The target is the DUF1850 domain-containing protein from Spiribacter salinus.

Target sequence: MLGAVMALAFTAPAHSLGLEVREARTSERLDCLPLSDRAFSLTFIHSVSQTPVEDVYTLEGEGSERQLVQTAEHFVTHGQGLPSMEDEPGLSRLEHTDTGFVAHMRRPISKLIIRAHPDFDNTLRADGRRIDLTNWPDRALRIEPVGDCKSNR

Starting minibinder: MKRLYAVIAQVFTPDGDLIRTIFKLPENEPVAFYDEDGNLLFEVIIDDDKLYYYTAGGNRVRIRYFRID

Predicted starting complex, target first:
């Protein structure tokens, strides 16, 4: 009775998580952002107004059940078109802050698509790491969870 | 002498996708946005500091805008 069964017990998949950035039409892999705590944000700012917006997401579930969930949007009071409870899917609360608002939500997202613009500093962020999405201006970028960023293509 | 705006849009598709786009829009110049398959998502125009939009295919859109010139 040799240990052939024992060899299979030690081939567990990698457990590190990441966010892959792909060109949405071609599926070309452009970059990947490692995730340590299953949370990330997308920020952008208008260069003239210096008015930041931050969209906050979490990852829920495992494997093929992995799902992006938007949980908040932080913004300064600027421009027109504030969110309302009746007009926006998953919006649960609009909180006032000293400089603006926080929209609280639970919005499951099937696919997250970003079009970056060089004047708006679109940045994907997690735990002090970042990807500058303006490296690919005028493209549709798909942001999706993966089990491991360590692919060598 | 056209005014110029920054437009920040979120498109919520019936399939649960979120498409986030930001762009510059001169007044009185309409822009249409399409998905990767060529389906219309929404159209937008700004006239006299007011934004008007149309959505297609059961999409919903949230749009914020402000003048930048």
């Amino acid at each position: 009775m040799l240990g052939a069964v024992m060899a299979l017990a030690f081939t567990a998949p990698a457990h590190s998580l990441g966010l892959e950035v792909r060109e949405a039409r071609t599926s070309e892999r452009l970059d990947c952002l490692p995730l340590s705590d299953r949370a990330f944000s997308l920020t952008f700012i208008h260069s003239v107004s210096q008015t930041p917006v931050e969209d906050v997401y979490t990852l829920e579930g495992e494997g093929s059940e992995r799902q992006l969930v938007q949980t908040a949007e932080h913004f300064v009071t600027h421009g027109q078109g504030l969110p309302s409870m009746e007009d926006e899917p998953g919006l649960s609360r609009l909180e006032h802050t000293d400089t603006g608002f926080v929209a609280h939500m639970r919005r499951p997202i099937s696919k997250l698509i970003i079009r970056a613009h060089p004047d708006f500093d679109n940045t994907l962020r997690a735990d002090g790491r970042r990807i500058d999405l303006t490296n690919w201006p005028d493209r549709a970028l798909r942001i999706e969870p993966v089990g491991d960023c360590k692919s060598n293509r | 002498m056209k005014r110029l705006y920054a437009v920040i849009a979120q498109v919520f598709t019936p399939d649960g996708d979120l498409i986030r786009t930001i762009f510059k829009l001169p007044e009185n110049e309409p822009v249409a946005f399409y998905d990767e398959d060529g389906n219309l998502l929404f159209e937008v125009i700004i006239d006299d500091d007011k934004l008007y939009y149309y959505t297609a295919g059961g999409n919903r859109v949230r749009i914020r805008y402000f003048r930048i010139d």

All structures and binding outcomes here come from computation, not from experiments.

## Mutant 1

Arg62Tyr/Tyr65His is predicted to be very harmful, so the starting design remains the parent, the best design so far. The parent's Arg62 forms salt bridges with target Glu73 and Glu88, and its Tyr65 rests against target Gln80. The mutant cannot be placed reliably on the target. Losing a positive charge between acidic residues is a plausible cause, but neither substitution is tested alone.

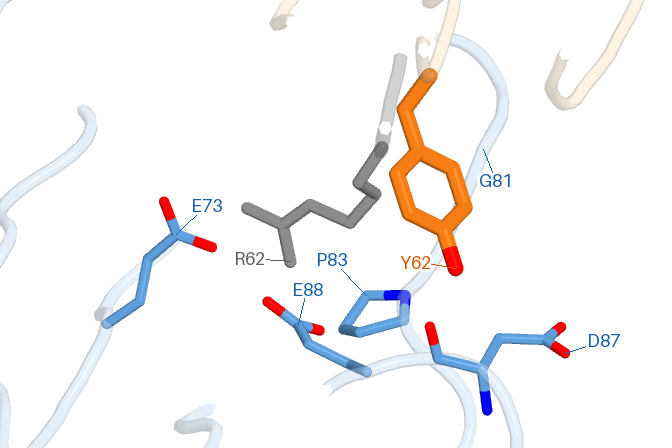
Arg62Tyr, overlaid on the parent's pose near target Glu73, Pro83 and Glu88, with the old side chain gray, the new one orange and target residues blue. Here and below, any dashes link polar atoms that lie close in one sampled model; some don't hold up in repeat predictions, and the text doesn't count them.

## Mutant 2

Glu36Pro/Arg60Trp is a far poorer predicted binder and is dropped. In the parent, Glu36 has a backbone hydrogen bond with target Arg25, and Arg60 bonds to the backbone of target Asp87. No dependable binding mode emerges for the mutant. Proline constrains a loop and tryptophan replaces a flexible cation with a bulky ring, so either could be responsible.

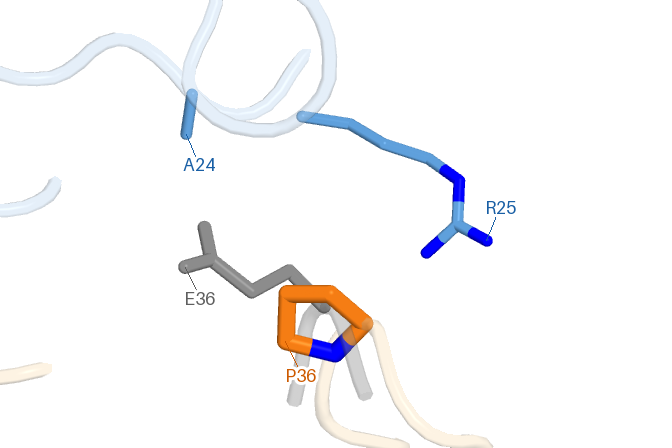
Glu36Pro, overlaid on the parent's pose near target Ala24 and Arg25.

## Mutant 3

With Arg20Ile, predicted binding is improved, and this becomes the parent. Position 20 lies in the binder's second strand, which pairs backbone to backbone with target Ile113 and Arg115. Isoleucine keeps that pairing and the packing against target Phe44 and Ile114, but gives up salt bridges to target Asp55 and Glu73. The binder's Gln10 now hydrogen bonds to that Asp55. A hydrophobic, strand-favoring side chain apparently suits this spot better than a charge that is costly to bury.

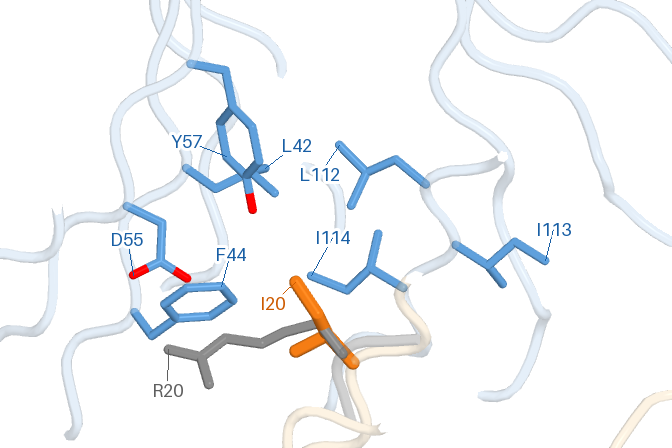
Arg20Ile among target Phe44, Asp55, Ile113 and Ile114.

## Mutant 4

Ile22Thr/Arg62Lys is predicted to be beneficial, and both substitutions carry forward. Ile22 makes only packing contacts, with target Phe44, His117 and Phe120. Thr22 keeps the Phe120 contact, extends the strand pairing at target Arg115, and hydrogen bonds to target Asn122 and the backbones of Arg115 and His117. Lys62 retains the salt bridge to target Glu88 and restores the one to Glu73 that the parent lacks. Threonine's combination of methyl and hydroxyl seems well matched to this partly polar site, though the pair shares the credit.

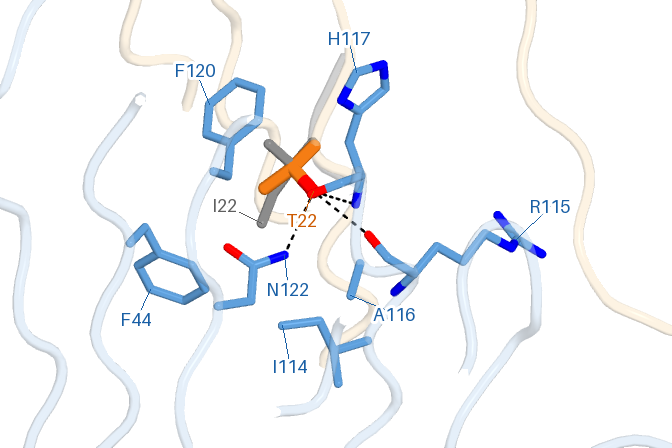
Ile22Thr beside target Arg115, His117, Phe120 and Asn122.

## Mutant 5

Tyr65Trp is predicted to be neutral, so the parent stays. Tyrosine in the binder's sixth strand touches target Gln80 and Gly81, while tryptophan touches only Gln80. The larger ring finds nothing extra to cover.

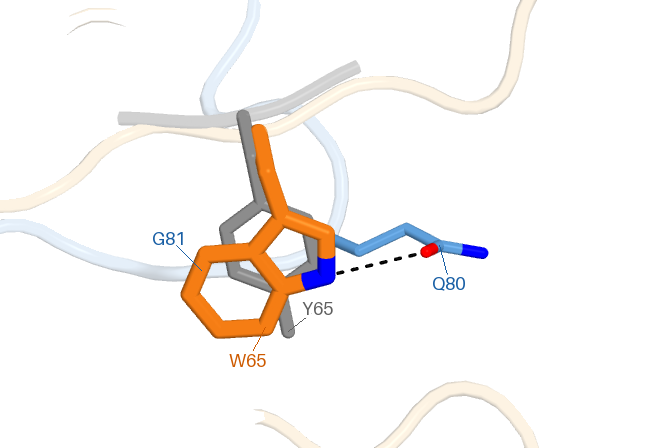
Tyr65Trp next to target Gln80 and Gly81.

## Mutant 6

Thr21Ile/Arg64His is a better predicted binder and takes over as parent. Position 21 leans on target Arg115 before and after. Arg64 has a salt bridge with target Glu73 and contacts Phe75, whereas His64 hydrogen bonds to Glu73 and nestles among target Val53, Phe75 and Pro83. A compact polar ring may fill this site better while still satisfying the acid, but Ile21 could also contribute.

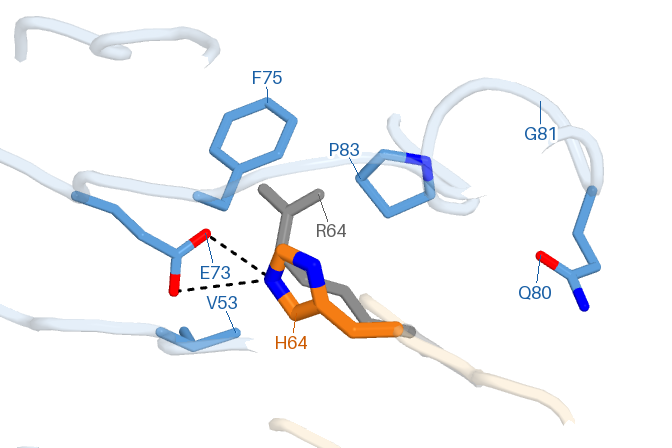
Arg64His among target Val53, Glu73, Phe75 and Pro83.

## Mutant 7

Predicted binding is reduced for Ile19Arg/Thr22Arg, which is discarded. Arg19 still lies against target Ile113, as isoleucine does. Arg22 keeps the strand pairing and reaches the backbone of target Asp121, but loses threonine's hydrogen bonds to target His117 and Asn122 and its contact with Phe44. The long side chain probably fits poorly here, although a charge at 19 may cost something too.

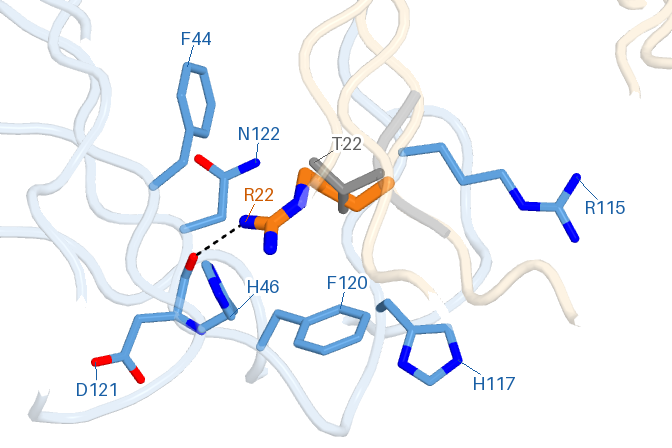
Thr22Arg near target Phe44, His117, Asp121 and Asn122.

## Mutant 8

Ile20Val/Arg67Asn leaves predicted binding unchanged and is not adopted. Valine preserves the strand pairing and the contacts with target Phe44 and Ile114, suggesting that a smaller branched hydrophobe is enough. Position 67 only grazes the target, near Ser49, with either residue.

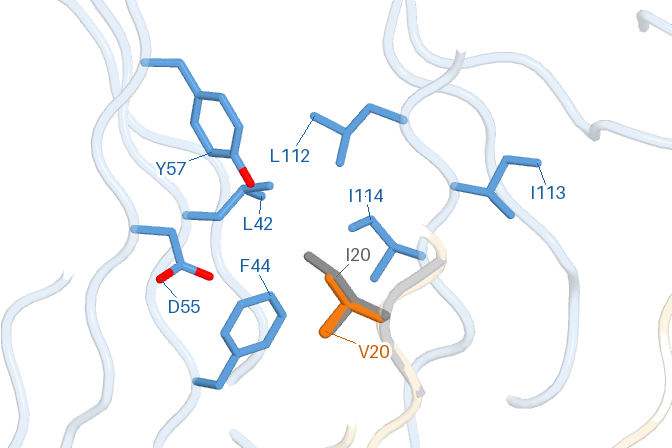
Ile20Val beside target Phe44 and Ile114.

## Mutant 9

Ile8Val/Phe33Val is predicted to be harmless, and the parent is retained. Ile8, in the binder's first strand, meets target Phe44, Val53 and Phe120. Val8 keeps Phe44 and trades the others for target Ile45, so this patch seems able to accommodate some repacking. Position 33 merely brushes target Arg115 either way.

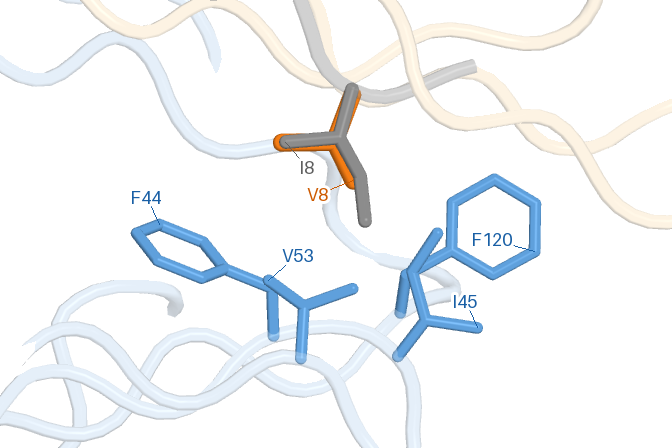
Ile8Val near target Phe44, Ile45, Val53 and Phe120.

## Mutant 10

Ile20Pro/Ile68Met is predicted to be strongly deleterious and is rejected. Pro20 still touches target Phe44 and Ile114, but the backbone hydrogen bond to target Ile113 disappears. Proline has no amide hydrogen to donate, so disrupted strand pairing is the likeliest explanation. Met68 also loses isoleucine's contact with target Val48 while keeping His46, which may add to the damage.

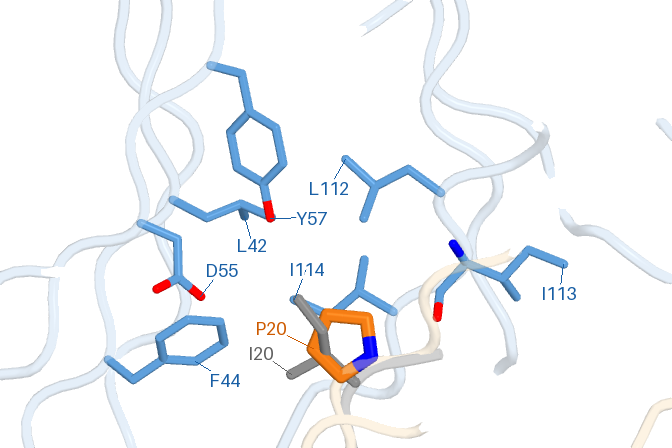
Ile20Pro beside target Phe44, Leu112, Ile113 and Ile114.

## Mutant 11

Val7Ser/Glu36Tyr is neither a better nor a poorer predicted binder, so the parent stands. Position 7 stays at the fringe of target Phe120. Tyr36 settles against target Ala24, Arg25 and Ala140, where glutamate makes little contact in this parent. Extra contact from this binder loop brings no evident return.

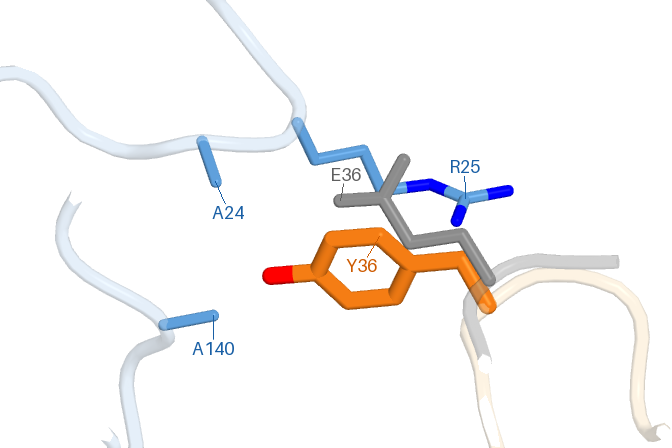
Glu36Tyr against target Ala24, Arg25 and Ala140.

## Mutant 12

For Asp15Thr/Leu18Met, predicted binding is unchanged, as is the parent. Position 15 keeps its backbone hydrogen bond with target Ser110. Met18 reproduces leucine's packing with target Tyr57, Ile109 and Leu112 and its strand pairing with Lys111 and Ile113, as might be expected of a similarly sized hydrophobe.

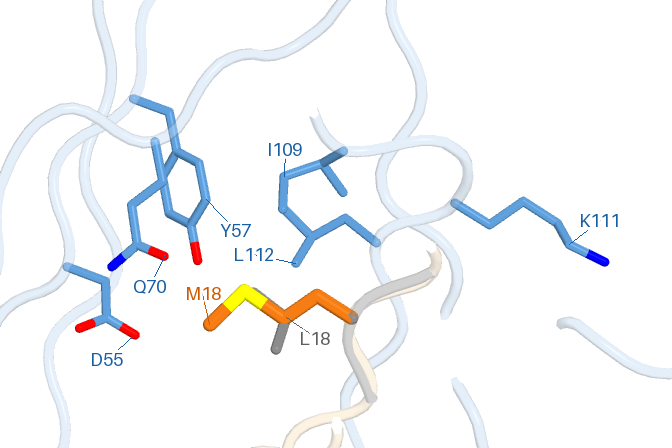
Leu18Met among target Tyr57, Ile109 and Leu112.

## Mutant 13

Gln10Asp is predicted to be neutral and is not kept. Glutamine hydrogen bonds to target Asp55 and Glu73, while aspartate loses those bonds and puts a negative charge beside both. The contacts suggest a penalty and do not explain its absence.

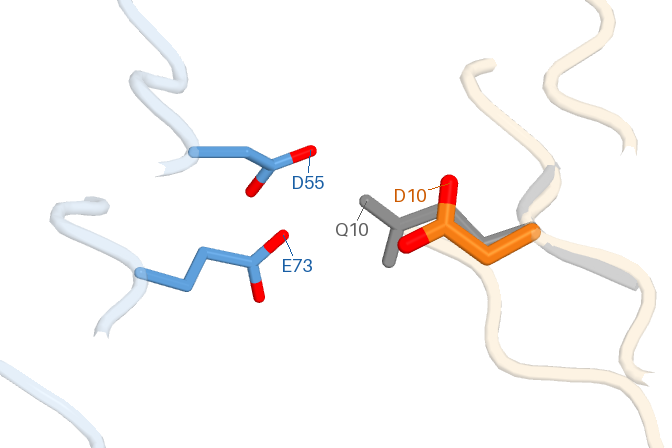
Gln10Asp facing target Asp55 and Glu73.

## Mutant 14

Asp17Glu/Lys24Ile makes no real difference to predicted binding, and the parent remains. Glu17 maintains the salt bridge with target Lys111. Ile24 keeps lysine's contact with target His117 but loses its salt bridge to Asp119, which therefore looks dispensable.

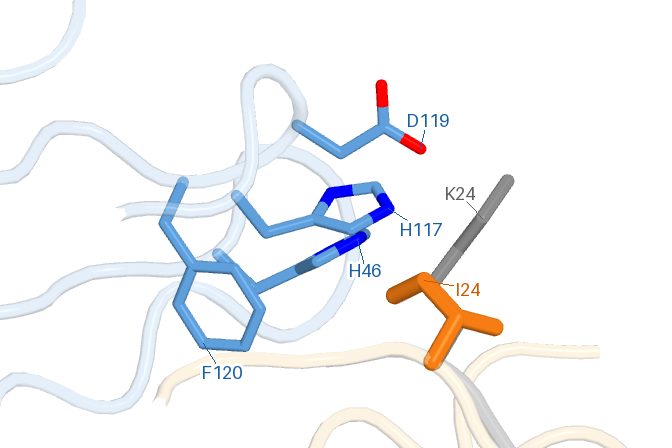
Lys24Ile near target His117 and Asp119.

## Mutant 15

Leu40Tyr/Lys62Arg is predicted to be harmless, with no gain to carry forward. Position 40 has no lasting contact with the target. Arg62 holds on to target Glu73 and Pro83 but lets go of Glu88. Either cation seems to serve, which hints that Thr22 supplies much of the gain in mutant 4.

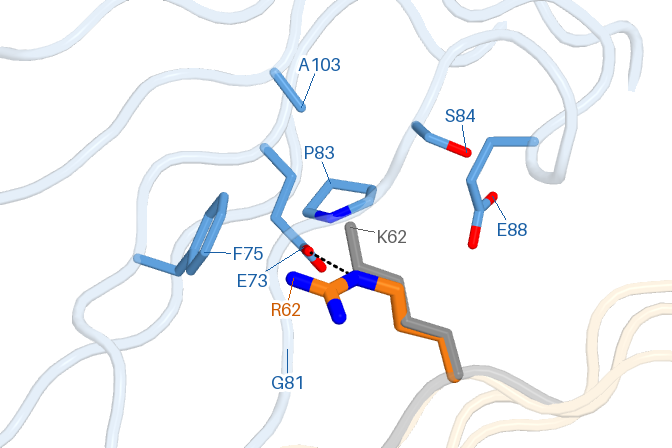
Lys62Arg near target Glu73, Pro83 and Glu88.

## Mutant 16

Predicted binding is unchanged with Phe12Leu/Glu36Pro, so the parent is kept. Leu12 retains phenylalanine's contact with target Arg107 and adds Pro89, while Pro36 makes no persistent contact. Tolerance of proline here points toward Arg60Trp as the problem in mutant 2, although the background differs.

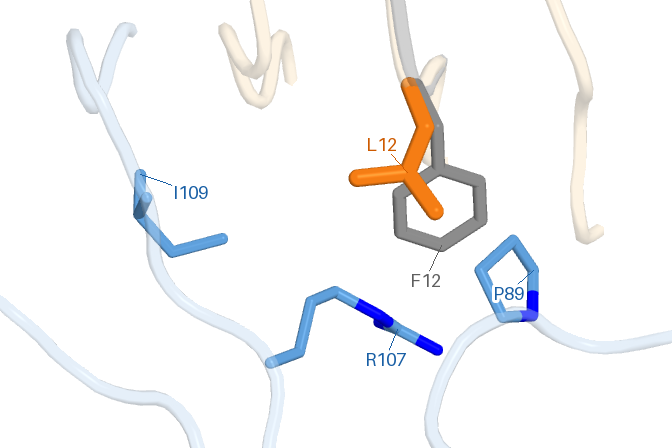
Phe12Leu beside target Pro89 and Arg107.

## Mutant 17

Tyr5Asp/Ile21Leu is a poorer predicted binder and is set aside. Position 5 has no stable target contact with either residue, and Leu21 lies against target Arg115 just as isoleucine does. The contacts leave the loss unexplained. Both new residues favor strands less than those they replace, so the binder's own sheet may suffer.

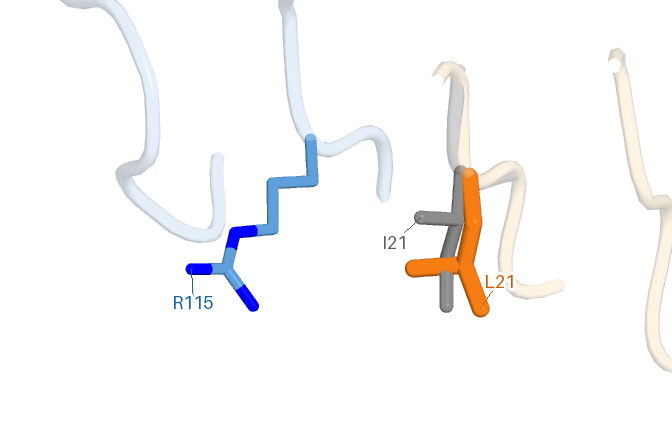
Ile21Leu against target Arg115.

## Mutant 18

Tyr5His is predicted to be neutral and does not displace the parent. Neither ring engages the target consistently. Tyrosine itself thus seems unnecessary, but this does not settle whether Asp5 or Leu21 hurts mutant 17.

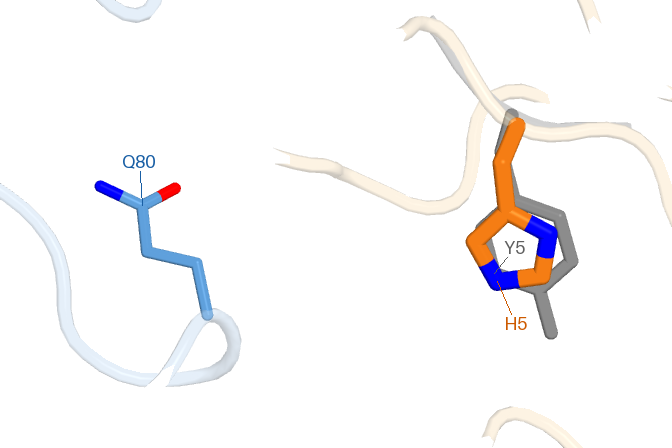
Tyr5His with target Gln80.

## What the target wants

The best design is mutant 6, which carries Arg20Ile/Thr21Ile/Ile22Thr/Arg62Lys/Arg64His. It has a confidently modelled interface and is a far better predicted binder than the starting design.

Final sequence: MKRLYAVIAQVFTPDGDLIIITFKLPENEPVAFYDEDGNLLFEVIIDDDKLYYYTAGGNRVKIHYFRID

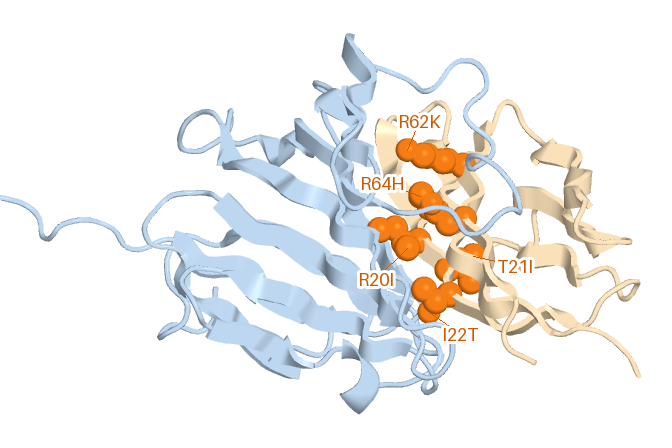
The final complex, with the target pale blue, the binder pale orange and side chains that differ from the start as orange spheres.

The predictions favor a binder whose second strand pairs without interruption along target Ser110 to Arg115. On that strand they favor leucine or methionine at 18, isoleucine or valine at 20 against target Phe44 and Ile114, and threonine at 22 to hydrogen bond with target His117 and Asn122. The best design also has isoleucine at 19 and 21, though neither is tested alone, and binder position 8 accepts isoleucine or valine against target Phe44.

On the binder's sixth strand, the predictions favor lysine or arginine at 62 near target Glu73 and Glu88, and histidine at 64 by target Glu73 and Phe75. Binder Phe66 and Ile68 extend the interface to target His78 and His46. Binder positions 7, 10, 24, 33, 36, 40 and 67 tolerate the substitutions tried.

The predictions argue against arginine at binder position 20 and, on evidence from double mutants, against proline at 20, arginine at 22, and aromatic replacements for the cations at 60 and 62.